The starting design is a nanobody that lies against a mostly helical surface of its target, a DUF4936 family protein from Pseudomonadota. Every structure and binding effect described here is inferred by computation, and none has been observed in an experiment.

Target sequence: MTDLYVYYRVARPRLTEARAAAAAVLDTMAASSGVTGTLHQRADDALTWMEVYRNIPDADPFLVTLDAAVDAAGLMACLDGERHVERFILCA

Starting binder sequence: QVKLQESGGGLVQPGESLTLSCAVSVRVDSLYFTGWYRQAPGKQREMVASILRKGETGYLDSVKGRFTVSRDNTKNTVKLQMNSLKPEDTAIYYCNALTVEDGLPKLYWGQGTQVTVSS

The two are predicted to dock like this:
Amino acid sequence: MTDLYVYYRVARPRLTEARAAAAAVLDTMAASSGVTGTLHQRADDALTWMEVYRNIPDADPFLVTLDAAVDAAGLMACLDGERHVERFILCA
Amino acid sequence: QVKLQESGGGLVQPGESLTLSCAVSVRVDSLYFTGWYRQAPGKQREMVASILRKGETGYLDSVKGRFTVSRDNTKNTVKLQMNSLKPEDTAIYYCNALTVEDGLPKLYWGQGTQVTVSS
């Protein structure tokens, strides 16, 4: 089981498009994998967002699908800088 | 609107091979993603194999080295080659595809094909 933390900064002029794109990414991942993600903003910076996906049974096909969802939604064009992806597993 | 139809399922013995095919009603190279999923009775559906339009692939750990996903842009099909089949691989196998319609991602599913590996 893998937890996935995805974070990035949204370009302010693209805020409305970014919200729609991120929602579409979460919806696509829920429909394809059954994993319901949540979207968070940094408490002290409303333009820094984090997508959280928990209890992913198999990270590799999930990550491939997530990249396609991001591409299809046009999310990267809404960002200021890079998108970061970090994978965590439960400590033994 | 995209239509997907799986074929190639059947009943086999452990250690045997099957090839699943997914016929797609549009050009396969226009899809952002295609993938294979499976669901066994009483279990959650799981992602088995994924392929991006640029050819990157991802596999469920338990099938790595045994299953290969590929696509044929000429025939507009996505295939799943399944080797060294085990009873644990018994499931209904579905293909899906991700496209964009009216600027938004849209996910389409096939009807499924049964794969049964004798125990």

Residues are numbered sequentially along each chain, without an antibody numbering scheme. The binder's CDR3 covers target Ala24, Thr28, Ala31, Ser32, Ala68, Ala72 and Ala73. CDR1 and CDR2 meet the helix that carries target Val64, Thr65, Asp67, Ala68 and Asp71. The framework also takes part, with binder Met47 against target Ser33, Pro61, Phe62 and Thr65, and binder Lys64 paired with target Asp60. Each round mutates the binder and compares the result with the parent sequence, meaning the best design so far.

Round 1. Binder Phe33, in CDR1, rests against target Thr65 and Ala68. Should I worry that p.Phe33Ala might wreck binding?

Prediction: No, it should enhance it, and the variant becomes the parent sequence. Ala33 only grazes target Ala68, while binder Leu98 gains contact with target Ala69. The ring may have been holding the helix away from the rest of the binder.

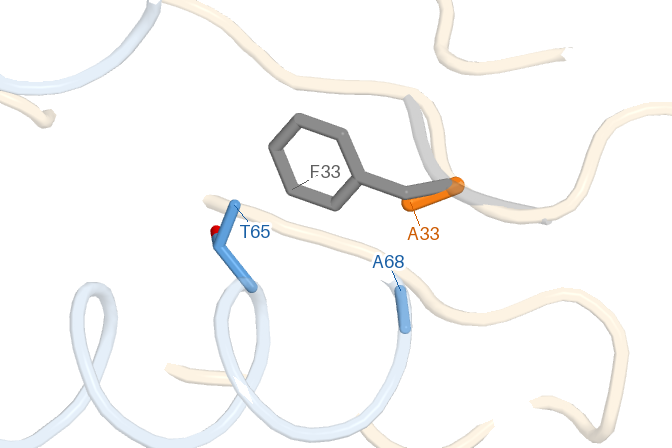
Close-up of p.Phe33Ala with target Thr65 and Ala68, showing the old side chain in gray, the new one in orange and target residues in blue. In every panel, a dashed line is a polar contact in that particular model; some don't hold up in repeat predictions, and the text doesn't count them.

Round 2. Binder Leu98, in CDR3, sits among target Thr28, Ala68, Ala69 and Ala72. Is p.Leu98Pro positive, negative or null for affinity?

Prediction: Strongly negative, most likely, so Leu98 stays. The variant cannot be placed on the target with confidence. Proline lacks leucine's reach and restricts the backbone, and either could upset the base of this loop.

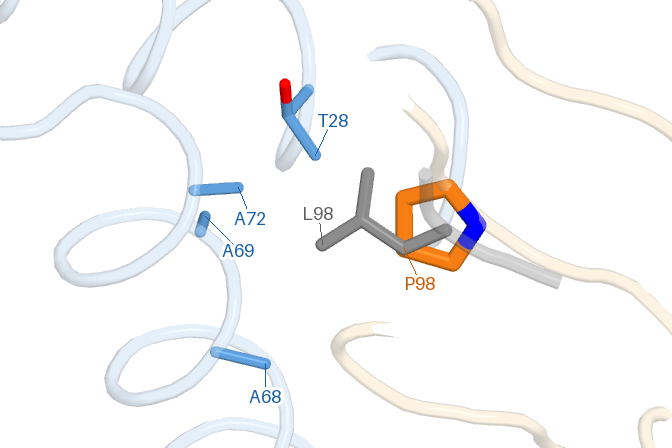
p.Leu98Pro laid onto the parent's pose, with target Thr28, Ala68, Ala69 and Ala72.

Round 3. Binder Leu52, in CDR2, leans on target Val64 and Ala68. Could you check whether the p.Leu52Phe version binds better than the parent sequence?

Prediction: No, it is expected to be a far poorer binder and is dropped. No reliable binding arrangement emerges, so its contacts are unknown. A rigid ring may be too bulky this close to the helix.

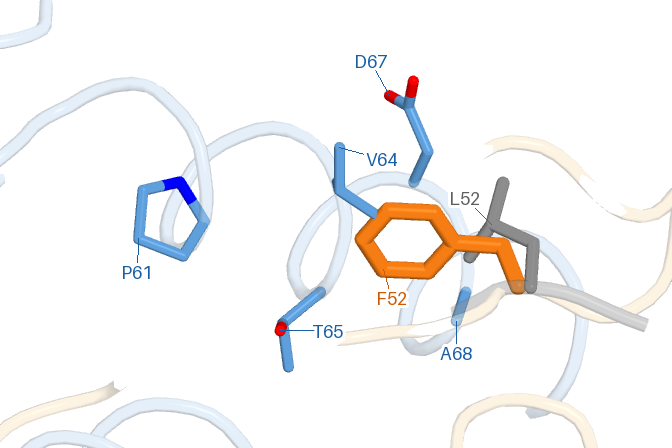
p.Leu52Phe laid onto the parent's pose, with target Pro61, Val64, Thr65, Asp67 and Ala68.

Round 4. Binder Glu56, in CDR2, lies near target Asp67, which is also negatively charged. Is the p.Glu56Arg variant a weaker or stronger partner for the target?

Prediction: Stronger, it appears, and it takes over as the parent sequence. Arg56 forms a salt bridge with target Asp67 and lies along target Val64. Binder Ser50 now touches target Pro61 and hydrogen bonds to its backbone, and binder Leu107 reaches target Thr28. Replacing repulsion with attraction probably lets the surfaces settle closer.

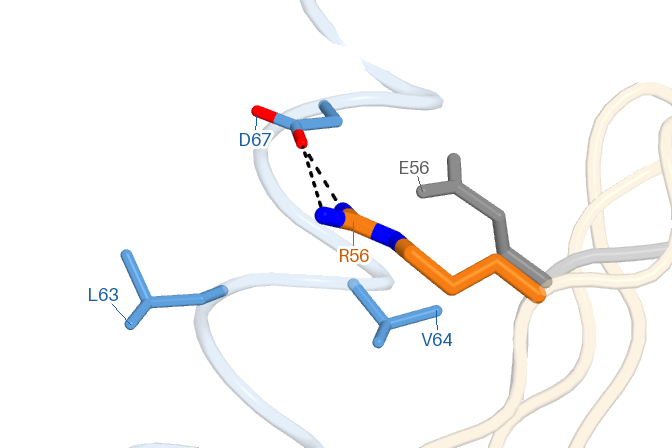
p.Glu56Arg with target Leu63, Val64 and Asp67.

Round 5. Binder Leu98 of CDR3 fills the space bounded by target Thr28, Ala68, Ala69 and Ala72. What is the verdict on p.Leu98Phe?

Prediction: Highly detrimental to modelled binding, so the parent sequence stands. Phe98 keeps target Thr28 and Ala68 but trades Ala69 and Ala72 for Ser32 and Thr65, while binder Lys64 comes up against target Asp60. The flat ring seems unable to sit where the branched leucine does, so being hydrophobic is evidently not enough here.

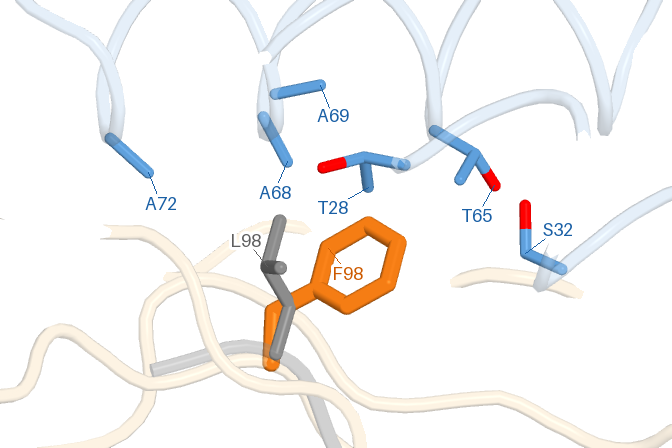
p.Leu98Phe with target Thr28, Ser32, Thr65, Ala68, Ala69 and Ala72.

Round 6. Binder Tyr32, in CDR1, covers target Asp71 and Ala72. Is there reason to fear that p.Tyr32Leu harms binding?

Prediction: Yes, binding is predicted to worsen, and Tyr32 is kept. Leu32 touches the same target residues, but binder Ser50 loses its hydrogen bond to the backbone of target Pro61. A broad ring with a polar tip may suit this partly charged patch better, though the local contacts do not settle the matter.

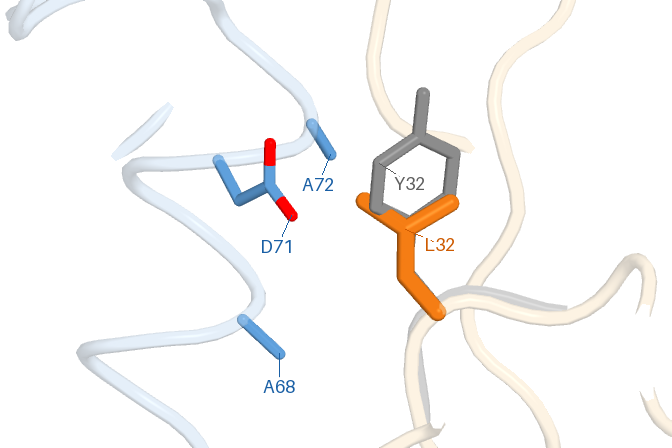
p.Tyr32Leu with target Ala68, Asp71 and Ala72.

Round 7. Binder Leu107, in CDR3, nestles against target Thr28, Ala31 and Ser32. How would you rate p.Leu107Phe for affinity: positive, negative or null?

Prediction: Very negative, in all likelihood, and it is not carried forward. Phe107 retains only target Ser32. Binder Tyr37 gains a hydrogen bond to that residue's backbone, but binder Arg45 and Ser50 lose theirs to the backbones of target Ala31 and Pro61. The larger side chain probably shifts the binder enough to disturb distant contacts.

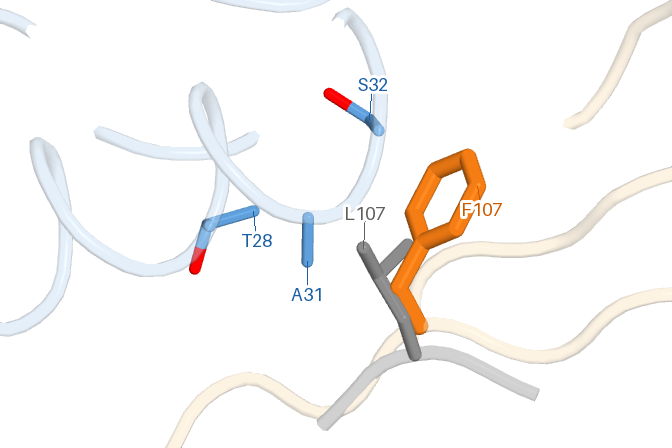
p.Leu107Phe with target Thr28, Ala31 and Ser32.

Round 8. Binder Leu104, in CDR3, just brushes target Ala24. I would be grateful for your help: does p.Leu104Val make a better binder than the parent sequence?

Prediction: No, they are computed to be on par, and the parent sequence is unchanged. Val104 has no consistent contact with the target, and binder Leu98 slips away from target Ala69. The leucine's glancing touch probably contributes little.

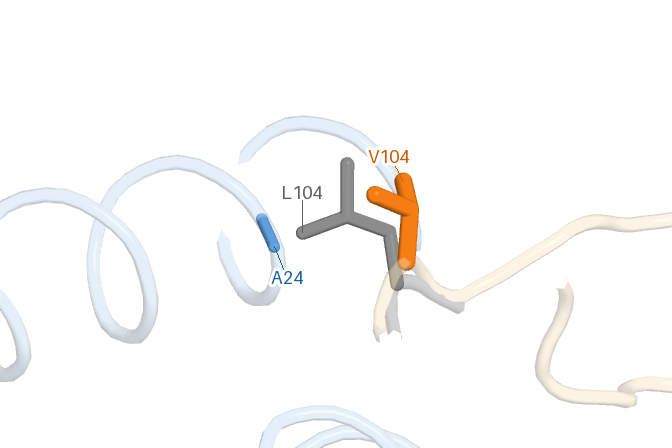
p.Leu104Val with target Ala24.

Round 9. Binder Gly58, in CDR2, makes faint contact with target Asp60, Pro61 and Val64. Does p.Gly58Ser give the target a weaker or a stronger partner?

Prediction: Much weaker, it appears, so Gly58 remains. Ser58 presses on target Val64, while binder Ser50 loses its hold on Val64 and Pro61 of the target, including the hydrogen bond to the Pro61 backbone. Even a small side chain seems to act as a wedge where glycine allows a close approach.

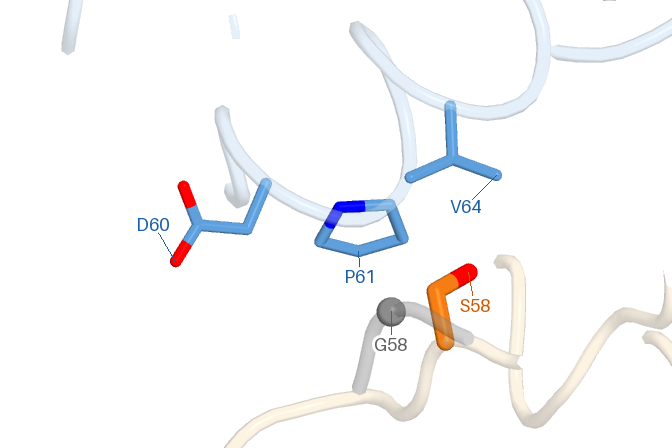
p.Gly58Ser with target Asp60, Pro61 and Val64.

Round 10. Binder Leu52 of CDR2 still lies against target Val64 and Ala68. Your verdict on p.Leu52Ser?

Prediction: Beneficial for computed binding, and this is the new parent sequence. Ser52 only skims target Val64, so added contact does not explain the gain. Together with the phenylalanine result, this suggests a cramped spot where a small residue fits more comfortably than a large hydrophobic one.

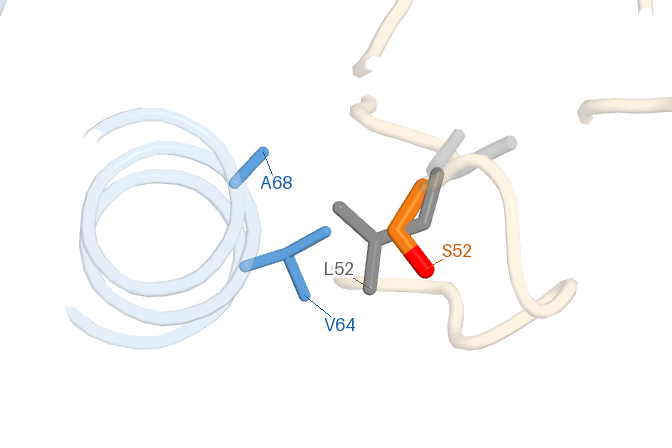
p.Leu52Ser with target Val64 and Ala68.

Round 11. In the current parent sequence, binder Leu104 of CDR3 has no lasting contact with the target. Should I be concerned that p.Leu104Ile might spoil binding?

Prediction: No, it seems to leave binding alone, and Leu104 is retained. Ile104 also stays clear of the target, so rearranging the branches of this side chain probably changes nothing at the interface.

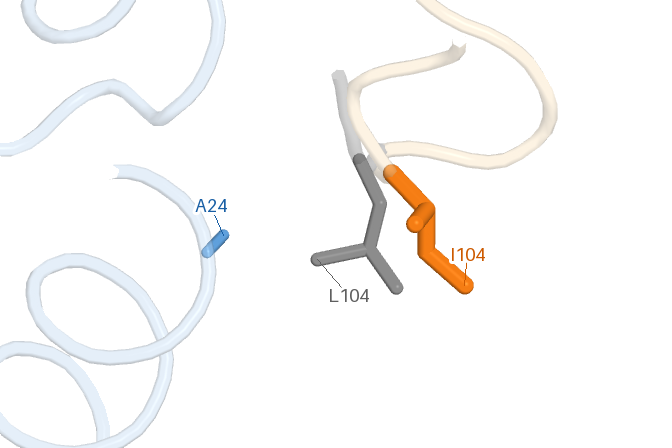
p.Leu104Ile with target Ala24.

Round 12. Binder Ser52, in CDR2, lightly touches target Val64. Would you call p.Ser52Lys positive, negative or null for affinity?

Prediction: Heavily negative, most likely, and Ser52 stays. The binder adopts a different pose, in which Lys52 finds no stable target contact. Although the helix carries acidic residues, a long, positively charged side chain apparently cannot be accommodated here. This agrees with position 52 being short of room.

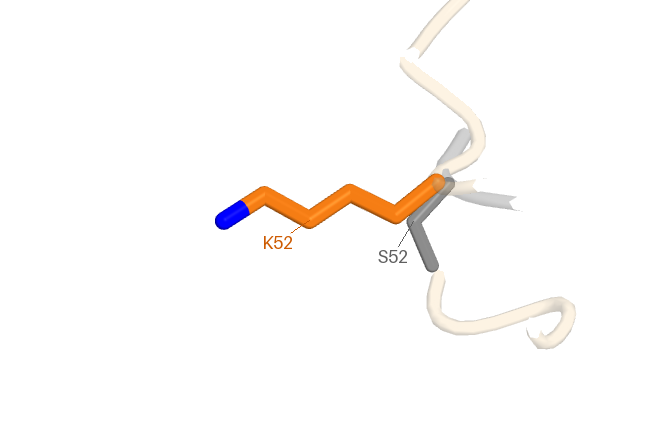
p.Ser52Lys with the old binder laid onto the new pose and no target residue close enough to be drawn.

Round 13. Binder Arg56, in CDR2, lies along target Val64 and pairs with target Asp67. Would you please check whether the p.Arg56Trp version outdoes the parent sequence as a binder?

Prediction: No, the two are expected to bind about equally, so Arg56 is kept. Trp56 rests against target Asp67, and binder Lys54 takes over the salt bridge to it. That may compensate for the lost arginine. The earlier gain may also have owed much to simply removing glutamate's negative charge.

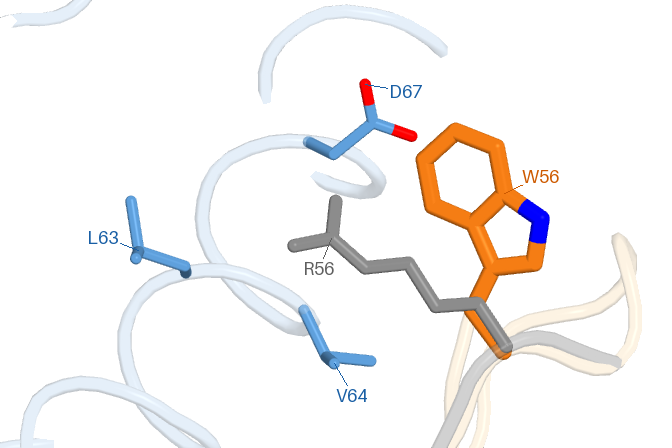
p.Arg56Trp with target Leu63, Val64 and Asp67.

Round 14. Binder Ile51, in CDR2, has only marginal contact with target Val64. Is the p.Ile51Val variant a weaker or stronger partner?

Prediction: Apparently neither, and the parent sequence holds. Val51 grazes target Val64 just as isoleucine does, which suggests that the missing methyl group plays little part in binding.

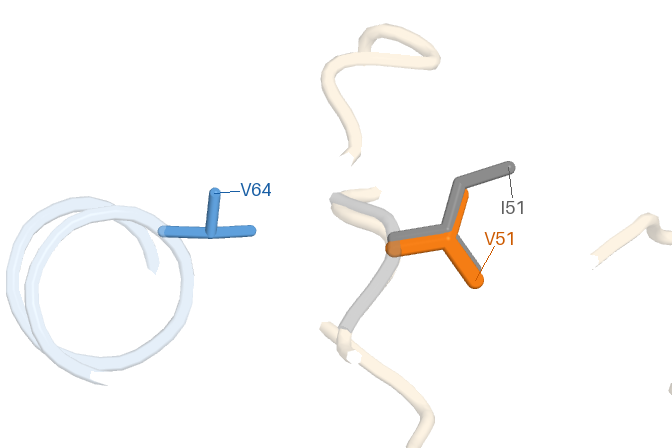
p.Ile51Val with target Val64.

Round 15. Binder Thr34, in CDR1, makes no regular contact with the target. What is the verdict on p.Thr34Ala?

Prediction: Neutral for modelled binding, and the mutation is not adopted. Ala34 does not engage the target either. Threonine's hydroxyl and methyl groups seem to be dispensable for this interface.

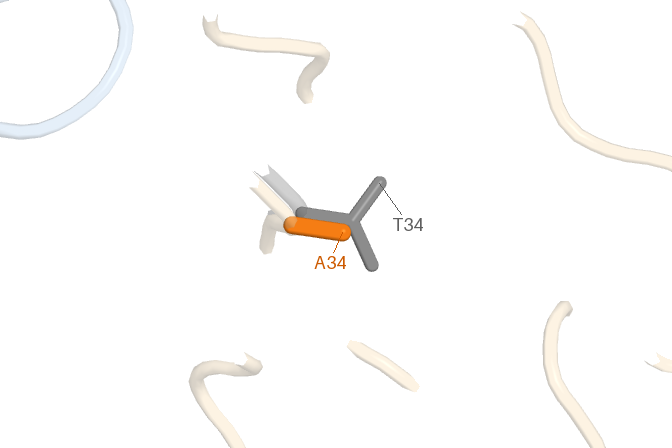
p.Thr34Ala, with no target residue close enough to be drawn.

Round 16. Binder Leu104 of CDR3 remains out of steady reach of the target. Need I worry about p.Leu104Val, now that the parent sequence carries Ser52?

Prediction: No, binding is expected to stay much as it is, and Leu104 remains. Val104 again forms no persistent contact. Leucine, isoleucine and valine look interchangeable here, presumably because the position lies at the edge of the interface.

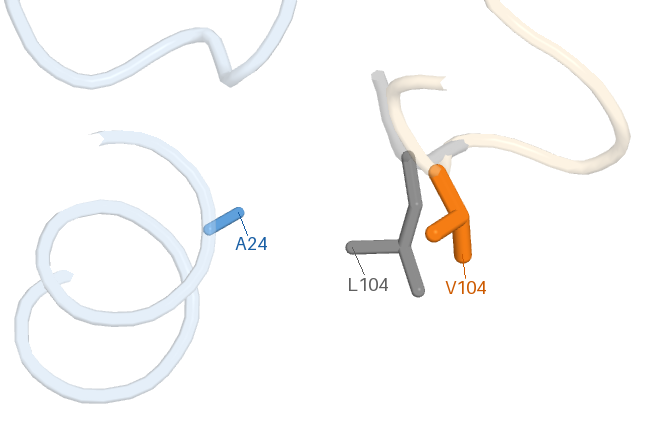
p.Leu104Val in the Ser52 background, with target Ala24.

Round 17. Binder Pro105, in CDR3, sits against target Ala24, Ala72 and Ala73. Is p.Pro105Leu best rated positive, negative or null for affinity?

Prediction: Null, most likely, so Pro105 is kept. Leu105 preserves those contacts and adds target Ala69, and binder Lys64 moves against target Asp60, but binder Leu98 loses target Ala72. The gains and the loss may cancel, with either nonpolar side chain able to cover this alanine patch.

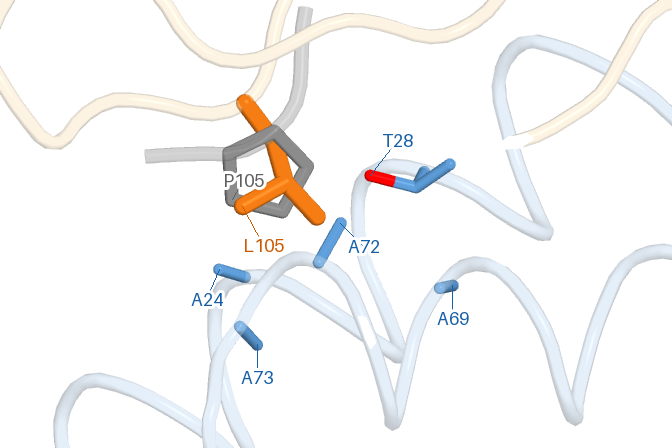
p.Pro105Leu with target Ala24, Thr28, Ala69, Ala72 and Ala73.

Round 18. Binder Thr57, in CDR2, is in slight contact with target Val64. May I ask whether the p.Thr57Lys version is a better binder than the parent sequence?

Prediction: No, they are modelled as about equal, and Thr57 stays. Lys57 has the same light contact with target Val64 and forms no salt bridge. Its charge probably points away from the target's acidic residues.

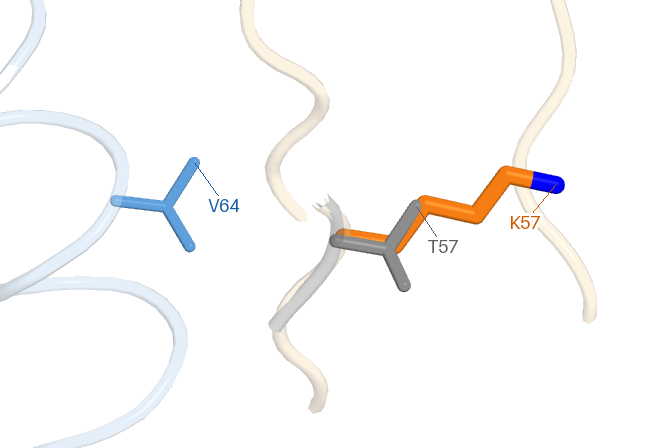
p.Thr57Lys with target Val64.

The best design overall is the one from round 10, p.Phe33Ala + p.Leu52Ser + p.Glu56Arg. It is predicted to bind far better than the starting design, and its interface is modelled with confidence.

Final binder sequence: QVKLQESGGGLVQPGESLTLSCAVSVRVDSLYATGWYRQAPGKQREMVASISRKGRTGYLDSVKGRFTVSRDNTKNTVKLQMNSLKPEDTAIYYCNALTVEDGLPKLYWGQGTQVTVSS

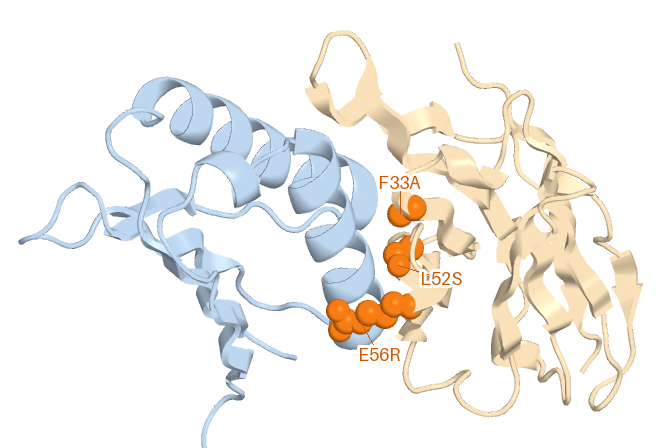
The whole final complex, with the target in pale blue, the binder in pale orange and the side chains that differ from the start as orange spheres.

What does this target want from a binder?

The predictions favor aliphatic side chains of the right shape over its alanine-rich helices. Binder Leu98 fits among target Thr28, Ala68, Ala69 and Ala72, and binder Leu107 against target Thr28, Ala31 and Ser32. Binder position 105 accepts proline or leucine, while tyrosine is preferred to leucine at position 32, over target Asp71 and Ala72.

Along target Pro61 to Ala68, the predictions favor small binder residues: Ala33, Ser52 and Gly58. These appear to let the helix come close, with binder Ser50 hydrogen bonding to target Thr65 and the backbone of Pro61. Opposite target Asp67, binder position 56 does better with arginine than glutamate, and tryptophan serves about as well, with Lys54 supplying the charge.

The binder's framework completes the interface. Met47 meets target Ser33, Pro61, Phe62 and Thr65, Tyr37 and Trp109 flank target Ser32, Arg45 bonds to the backbone of target Ala31 and Ser32, and Lys64 pairs with target Asp60. These residues and Ser50 are never mutated, so their importance rests on modelled contacts alone.

The predictions argue against phenylalanine at binder positions 33, 52, 98 and 107, proline at 98, lysine at 52, a negative charge at 56, and even a side chain as small as serine at 58. The substitutions tried at positions 34, 51, 57 and 104 make little predicted difference.